Editing a nanobody against a sigma factor domain

The surface this nanobody covers is mostly helical, with some loop residues and the start of the chain, and it mixes hydrophobic, polar and charged side chains. It belongs to an RNA polymerase sigma factor 70 region 4 type 2 domain-containing protein from Actinomycetota. Every structure and binding outcome here comes from a prediction model, not an experiment.

Target sequence: MTPGTYDRALARLPEKYGRALTLNNAGVPTDEICRQLSIEPDALEALLEIARRKLRTLLCDRSATAE

Starting nanobody: QVQLVESGGGLVQPGGSLRLSCVASGFSDGDMYMYIIGWFRQAPGKEREGLSRIVMGPYPITSYSDSVKGRFTISRDNAKNTVYLQMNSLKPEDTAVYYCARARTVSDLDASADYWGQGTQVTVSS

Backbone model:
């Protein structure tokens, strides 16, 4: 898996999910992520898990993510 | 190969402004979406200091050190693969060689970085 394929799949997620993964992977503290996304702290881990699952689907379905 | 090149340094009076540019080349198309580019500086006799970082790609995220927050602004032009550092209200203490580099995180300004540029001198003096 190349970085370009990963980054393109990330950009195709619904904005809140893509932004959450970007903030988390860029090393932004959890409390700041929640503030920027207007979510409760208790909701962040569930949101990230959903985002990761959606991303895996996009990465595994090459024909659906081509171009 | 990947290269980062700084420009825009010079001599400026206290209270003045400068805009630095960091032009990236040699990155693949995929590398544009999750790059973090940081600005650093090193004054004579001091350790290199992280100043500001920006995430390239669809979700721009920025960070600033306390020493420059409010005076310096990082920005980007993805079409030109260029990151800018707008420096306002410059002080003699800002005199240093300024570098850009690729970083792994946006929140840890002193974390390791690679693809260091050659640097551009900024001198703030009357």
């Amino acid at each position: 898996m190349t970085p370009g394929t990963y980054d393109r799949a990330l950009a195709r997620l619904p904005e809140k999910y893509g932004r959450a993964l970007t903030l988390n992977n860029a090393g932004v503290p959890t409390d700041e992520i929640c503030r920027q996304l207007s979510i409760e702290p208790d909701a962040l881990e569930a949101l990230l898990e959903i985002a990761r699952r959606k991303l895996r689907t996009l990465l595994c379905d090459r024909s659906a993510t081509a171009e | 190969q990947v290269q980062l090149v700084e420009s825009g340094g010079g001599l400026v009076q206290p209270g003045g402004s400068l805009r630095l540019s960091c032009v990236a080349s040699g990155f693949s198309d995929g590398d544009m979406y999750m790059y973090i580019i940081g600005w650093f500086r090193q004054a004579p006799g001091k350790e290199r200091e992280g100043l500001s970082r920006i995430v390239m790609g669809p979700y721009p995220i920025t960070s600033y050190s306390d020493s420059v927050k409010g005076r310096f602004t990082i920005s980007r032009d993805n079409a030109k693969n260029t990151v800018y550092l707008q420096m306002n209200s410059l002080k003699p203490e800002d005199t240093a060689v300024y570098y850009c580099a690729r970083a792994r995180t946006v929140s840890d300004l002193d974390a390791s970085a690679d693809y260091w540029g050659q640097g551009t001198q900024v001198t703030v003096s009357s």

Numbering runs sequentially along each chain, without an antibody scheme. Each variant edits the baseline, the best binder so far. The starting design has no reliable placement on the target, so its contacts are unknown.

How does Y59E, which swaps an aromatic ring in CDR2 for an acid, fare?

Prediction: It ranks worse and is dropped. The placement stays uncertain, so no contacts explain why.

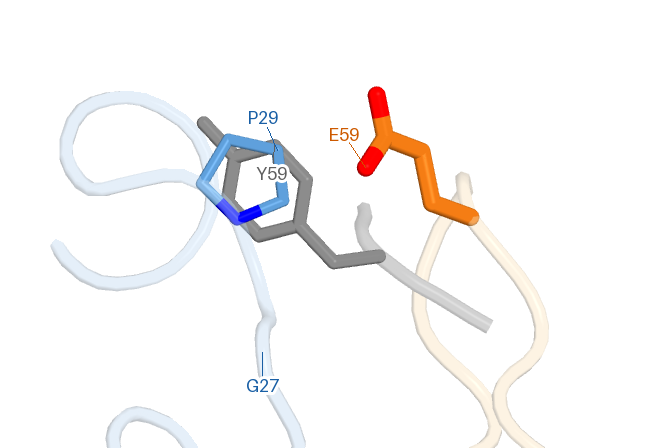
Y59E is overlaid near target Gly27 and Pro29, with the old side chain gray, the new one orange and target residues blue. In every panel, a dashed line is a polar contact in that particular model; the text goes by what most predictions agree on, which may be fewer bonds.

What happens when Y33L and I36F remove one aromatic ring from CDR1 and add another?

Prediction: The pair underperforms in silico and is discarded, again without a dependable pose.

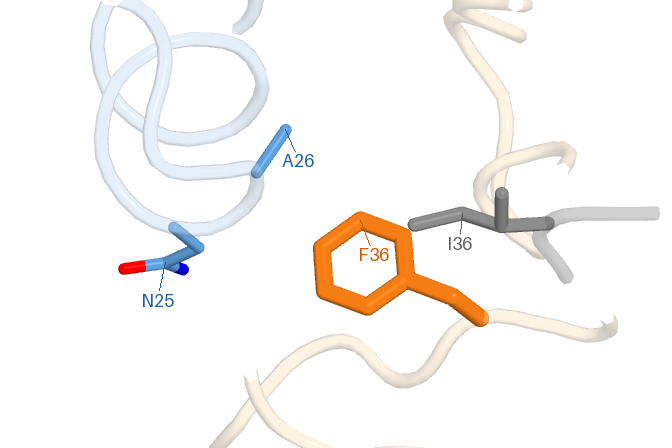
I36F is shown with target Asn25 and Ala26.

What about Y33F and I36T, which take a hydroxyl from the first position and put one at the second?

Prediction: This variant is predicted to bind worse, and its position is unresolved. The baseline stands.

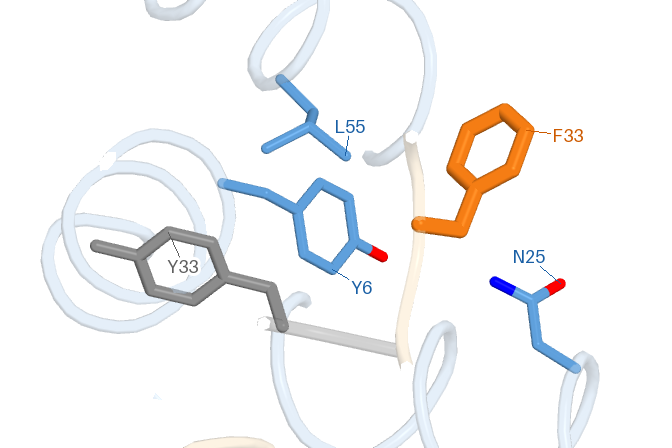
Y33F is overlaid near target Tyr6, Asn25 and Leu55.

What follows from lengthening a CDR1 acid with D29E while making CDR2 more polar with V55T?

Prediction: Together they are expected to reduce affinity. No trustworthy pose emerges, and neither is kept.

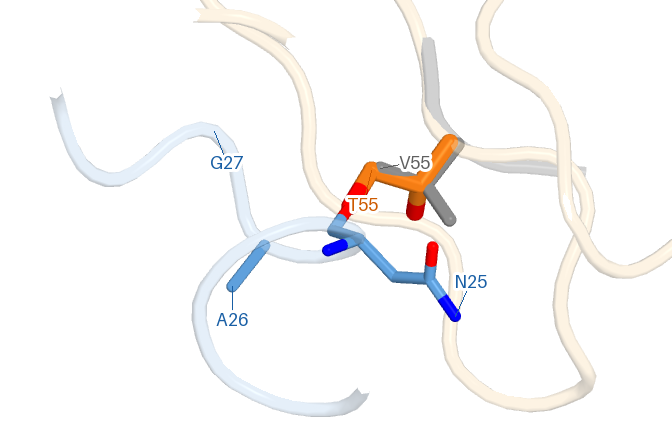
V55T is overlaid near target Asn25, Ala26 and Gly27.

What does D29E do alone?

Prediction: It ranks about the same and is not adopted. Binder Glu29 only grazes target Thr2 through Thr5. This suggests that the previous loss involves V55T.

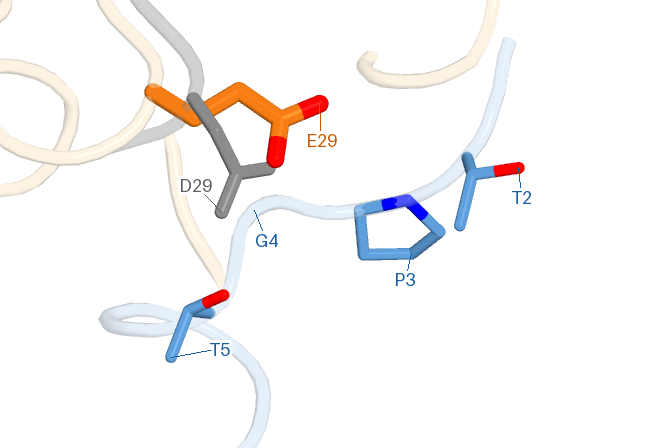
D29E is overlaid near target Thr2, Pro3, Gly4 and Thr5.

How does M34N, a small amide replacing a CDR1 methionine, compare?

Prediction: Modelled binding hardly changes, so the baseline stays. Binder Asn34 just brushes target Asp7.

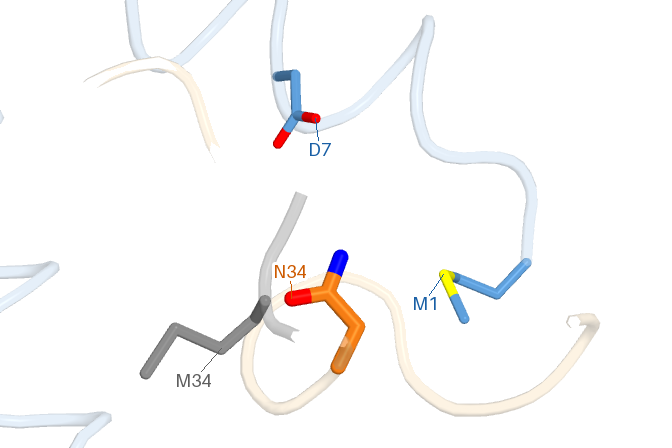
M34N is overlaid near target Met1 and Asp7.

What if Y33G removes a CDR1 side chain while S107I adds a hydrophobic one to CDR3?

Prediction: The variant ranks better and becomes the baseline. Binder Ile107 rests against target Val28 and Pro29, while binder Gly33 grazes target Tyr6. Hydrophobic contact or reduced crowding could be responsible, but neither edit is tested alone.

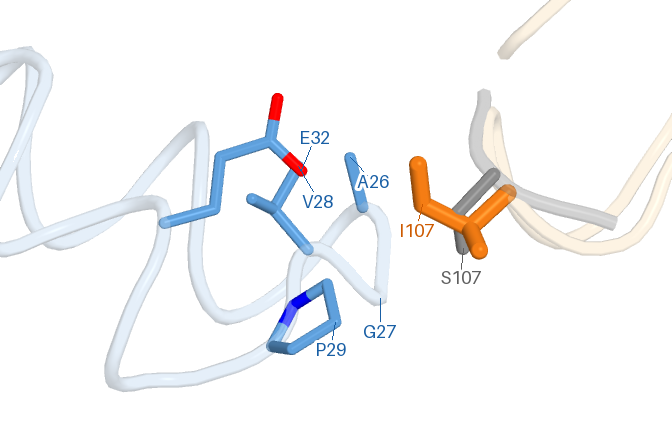
S107I is shown with target Val28, Pro29 and their neighbours.

Binder Asp29 now lies against target Thr2 and Pro3, and binder Gly33 skims target Tyr6. What do the hydrophobic replacements D29L and G33F do?

Prediction: They rank far worse and are rejected. The pose becomes unreliable. A ring at binder position 33 may crowd the interface, though losing the aspartate could matter too.

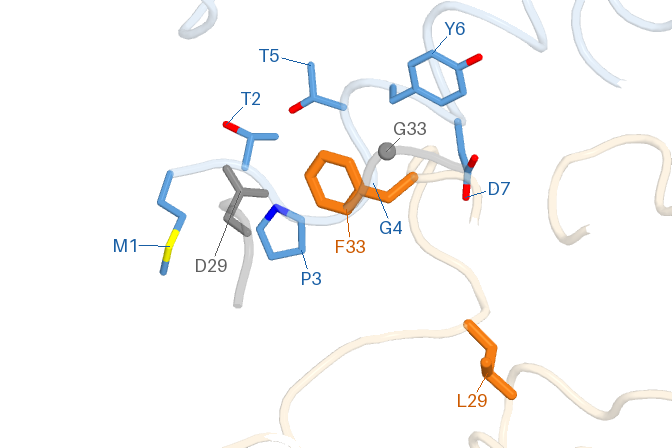
D29L and G33F are overlaid near target Met1 through Asp7.

Binder Gly33 and Arg104 lightly touch target Tyr6 and Ala26, respectively. How do G33A and R104Y fare?

Prediction: Expected affinity is about level, and neither is carried forward. The alanine still grazes target Tyr6, and the tyrosine brushes target Asn25, so marginal contacts remain marginal.

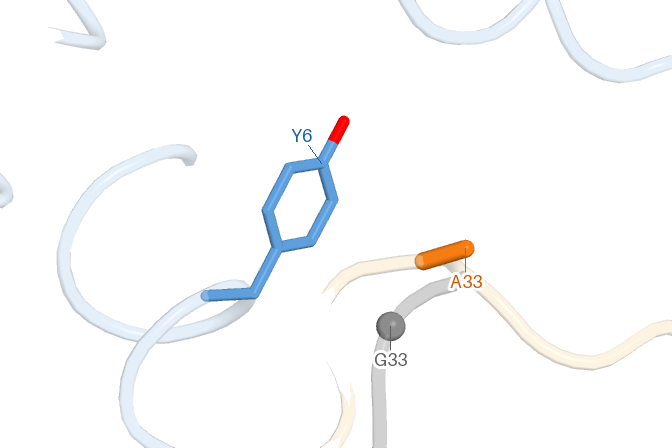
G33A is shown with target Tyr6.

Binder Val106 in CDR3 sits against target Ala26, and their backbones share a hydrogen bond. What does the longer side chain of V106M do?

Prediction: It underperforms in silico, so valine stays. The binder loses its clear placement, perhaps because compact, branched valine helps align the two backbones.

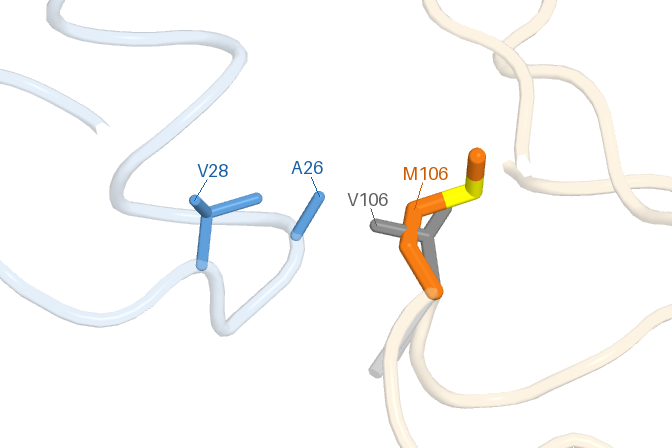
V106M is shown with target Ala26 and Val28.

How does an aromatic ring, V106F, suit that same contact with target Ala26?

Prediction: It is predicted to bind worse, has no settled pose and is dropped. Both replacements are hydrophobic but larger than valine, which suggests limited room.

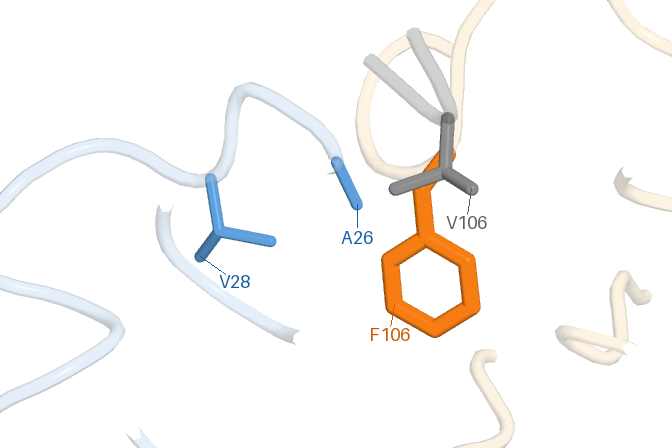
V106F is shown with target Ala26 and Val28.

Binder Tyr59 nestles among target Leu10, Gly18, Arg19 and Thr22, while binder Gly33 grazes target Tyr6. What comes of G33A with Y59N?

Prediction: The pair is expected to reduce affinity sharply and is discarded. No reliable pose remains. Since G33A is tolerated alongside R104Y, suspicion falls on Y59N, whose small amide probably cannot fill the ring's place.

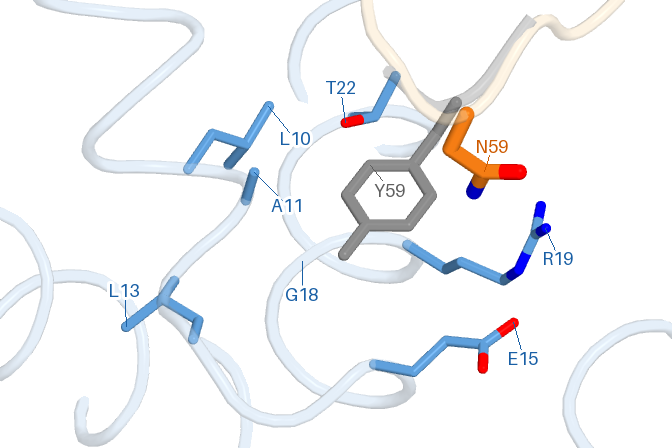
Y59N is overlaid near target Leu10, Gly18, Arg19 and Thr22.

Binder Ile107 leans on target Val28 and Pro29. What happens when I107R puts a positive charge there?

Prediction: It outperforms the baseline in silico and replaces it. Binder Arg107 forms a salt bridge with target Glu32, and binder Met34 gains contact with target Tyr6. Pairing with the nearby acid seems worth more than the isoleucine's packing.

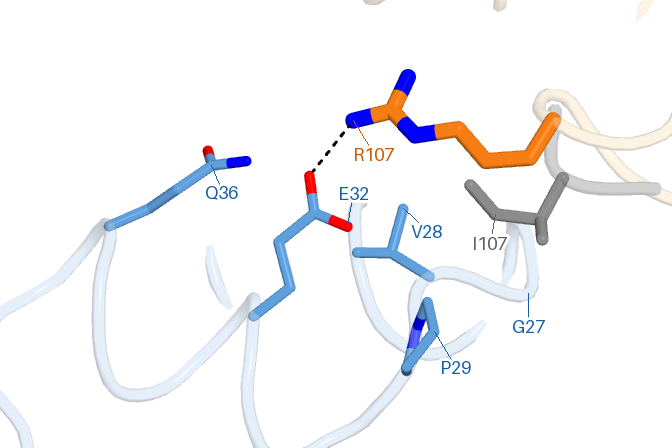
I107R is shown with target Val28, Pro29, Glu32 and Gln36.

Neither binder Tyr35 in CDR1 nor binder Pro60 in CDR2 touches the target consistently. What do Y35R and P60L change?

Prediction: The variant is predicted to bind better, and both edits are kept. Binder Arg35 forms a salt bridge with target Asp7, while binder Leu60 only brushes target Arg19. Binder Met32 settles against target Pro3, and binder Met34 loses its packing with target Tyr6. The new charge pair is a plausible cause, but its effect is not isolated.

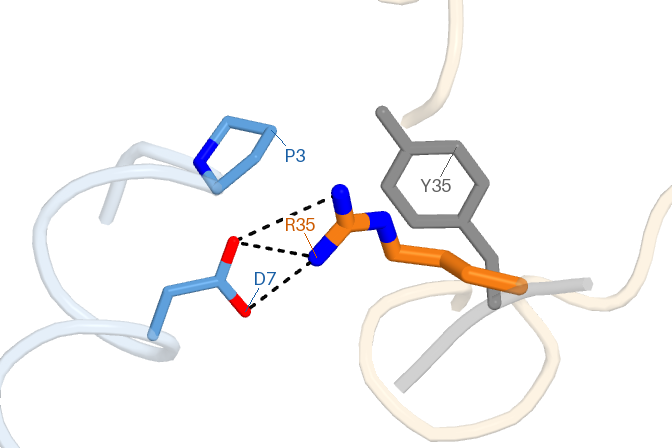
Y35R is shown with target Pro3 and Asp7.

Binder Asp29 now touches target Met1 and hydrogen bonds to its backbone, while binder Thr105 in CDR3 hydrogen bonds to the backbone of target Ala26. How do D29W and T105L fare?

Prediction: They are expected to enhance affinity and join the baseline. Both hydrogen bonds go, but binder Trp29 lies against target Met1 and Leu59, and binder Leu105 skims target Ala26 and Gly27. Covering hydrophobic side chains with a broad ring may repay the loss, though either edit could contribute.

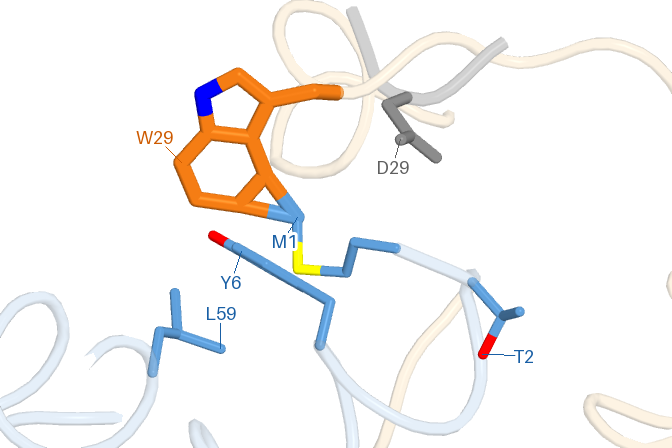
D29W is shown with target Met1, Thr2, Tyr6 and Leu59.

Binder Tyr59 still contacts target Leu10, Gly18, Arg19 and Thr22. What does Y59T, offering a hydroxyl without the ring, do?

Prediction: It ranks far worse, leaves the placement uncertain and is rejected. This single edit shows that the model depends on the tyrosine. Glutamate and asparagine here also appear in poorer variants, consistent with a need for a large packing surface.

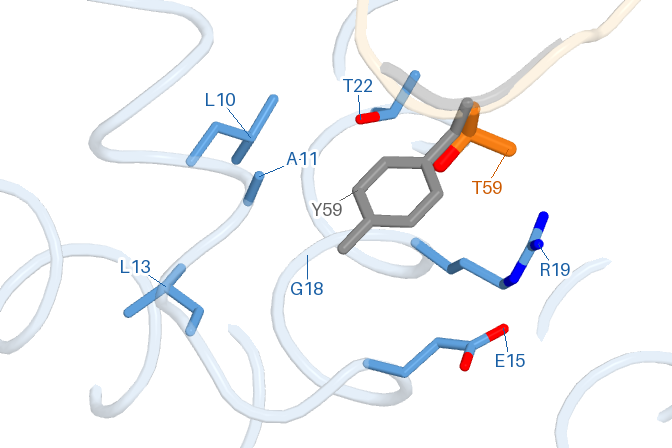
Y59T is overlaid near target Leu10, Gly18, Arg19 and Thr22.

Binder Trp29 covers target Met1 and Leu59, and binder Arg107 pairs with target Glu32. What results from W29I and R107K, which preserve hydrophobicity and charge, respectively?

Prediction: The variant underperforms badly in silico and is dropped. Neither new residue holds a steady contact, and the binder shifts. Binder Met32, Arg35 and Tyr59 lose their contacts with target Thr2, Asp7 and Thr22, respectively. Binder Arg53 takes over the salt bridge with target Glu32, while binder Tyr59 meets target Glu15 and hydrogen bonds to the backbone of target Leu10. Side chain shape and reach probably matter, but the blame cannot be divided.

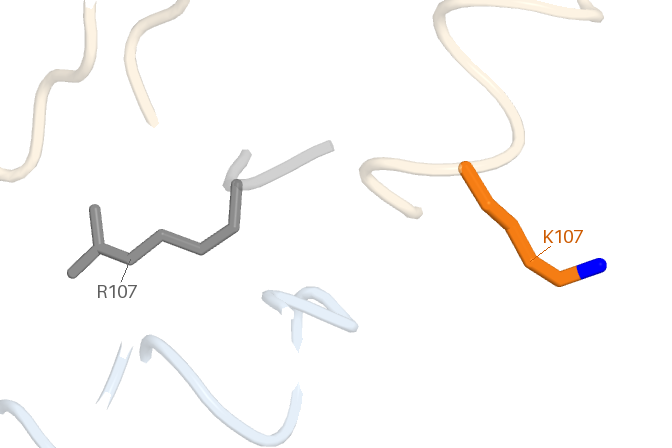
R107K is overlaid, with no target residue near enough to draw.

The best design is the baseline reached with D29W and T105L. It carries D29W, Y33G, Y35R, P60L, T105L and S107R relative to the start, ranks far better, and has a confidently modelled interface.

Final sequence: QVQLVESGGGLVQPGGSLRLSCVASGFSWGDMGMRIIGWFRQAPGKEREGLSRIVMGPYLITSYSDSVKGRFTISRDNAKNTVYLQMNSLKPEDTAVYYCARARLVRDLDASADYWGQGTQVTVSS

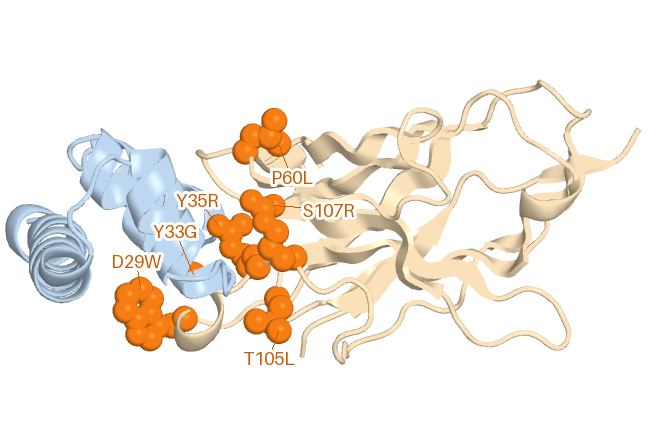
The final complex shows the target in pale blue and the binder in pale orange, with changed side chains as orange spheres.

The predictions favor a binder that combines close packing with arginines facing the target's acids: binder Arg35 opposite target Asp7, and binder Arg107 opposite target Glu32. In CDR2 they favor tyrosine at position 59, against target Leu10, Gly18, Arg19 and Thr22. Binder Pro58 and Ile61, never edited, extend that patch to target Asp7, Ala11 and Leu23. In CDR3 they favor compact Val106, whose backbone bonds to target Ala26, a residue that binder Ile36 also touches.

In CDR1, the favored design lays hydrophobic Trp29 and Met32 over the start of the target chain and keeps position 33 small, although the support for positions 29, 33 and 35 comes from paired edits. The predictions argue against smaller polar residues at binder position 59, bulkier ones at 106, and the combinations D29L with G33F and W29I with R107K.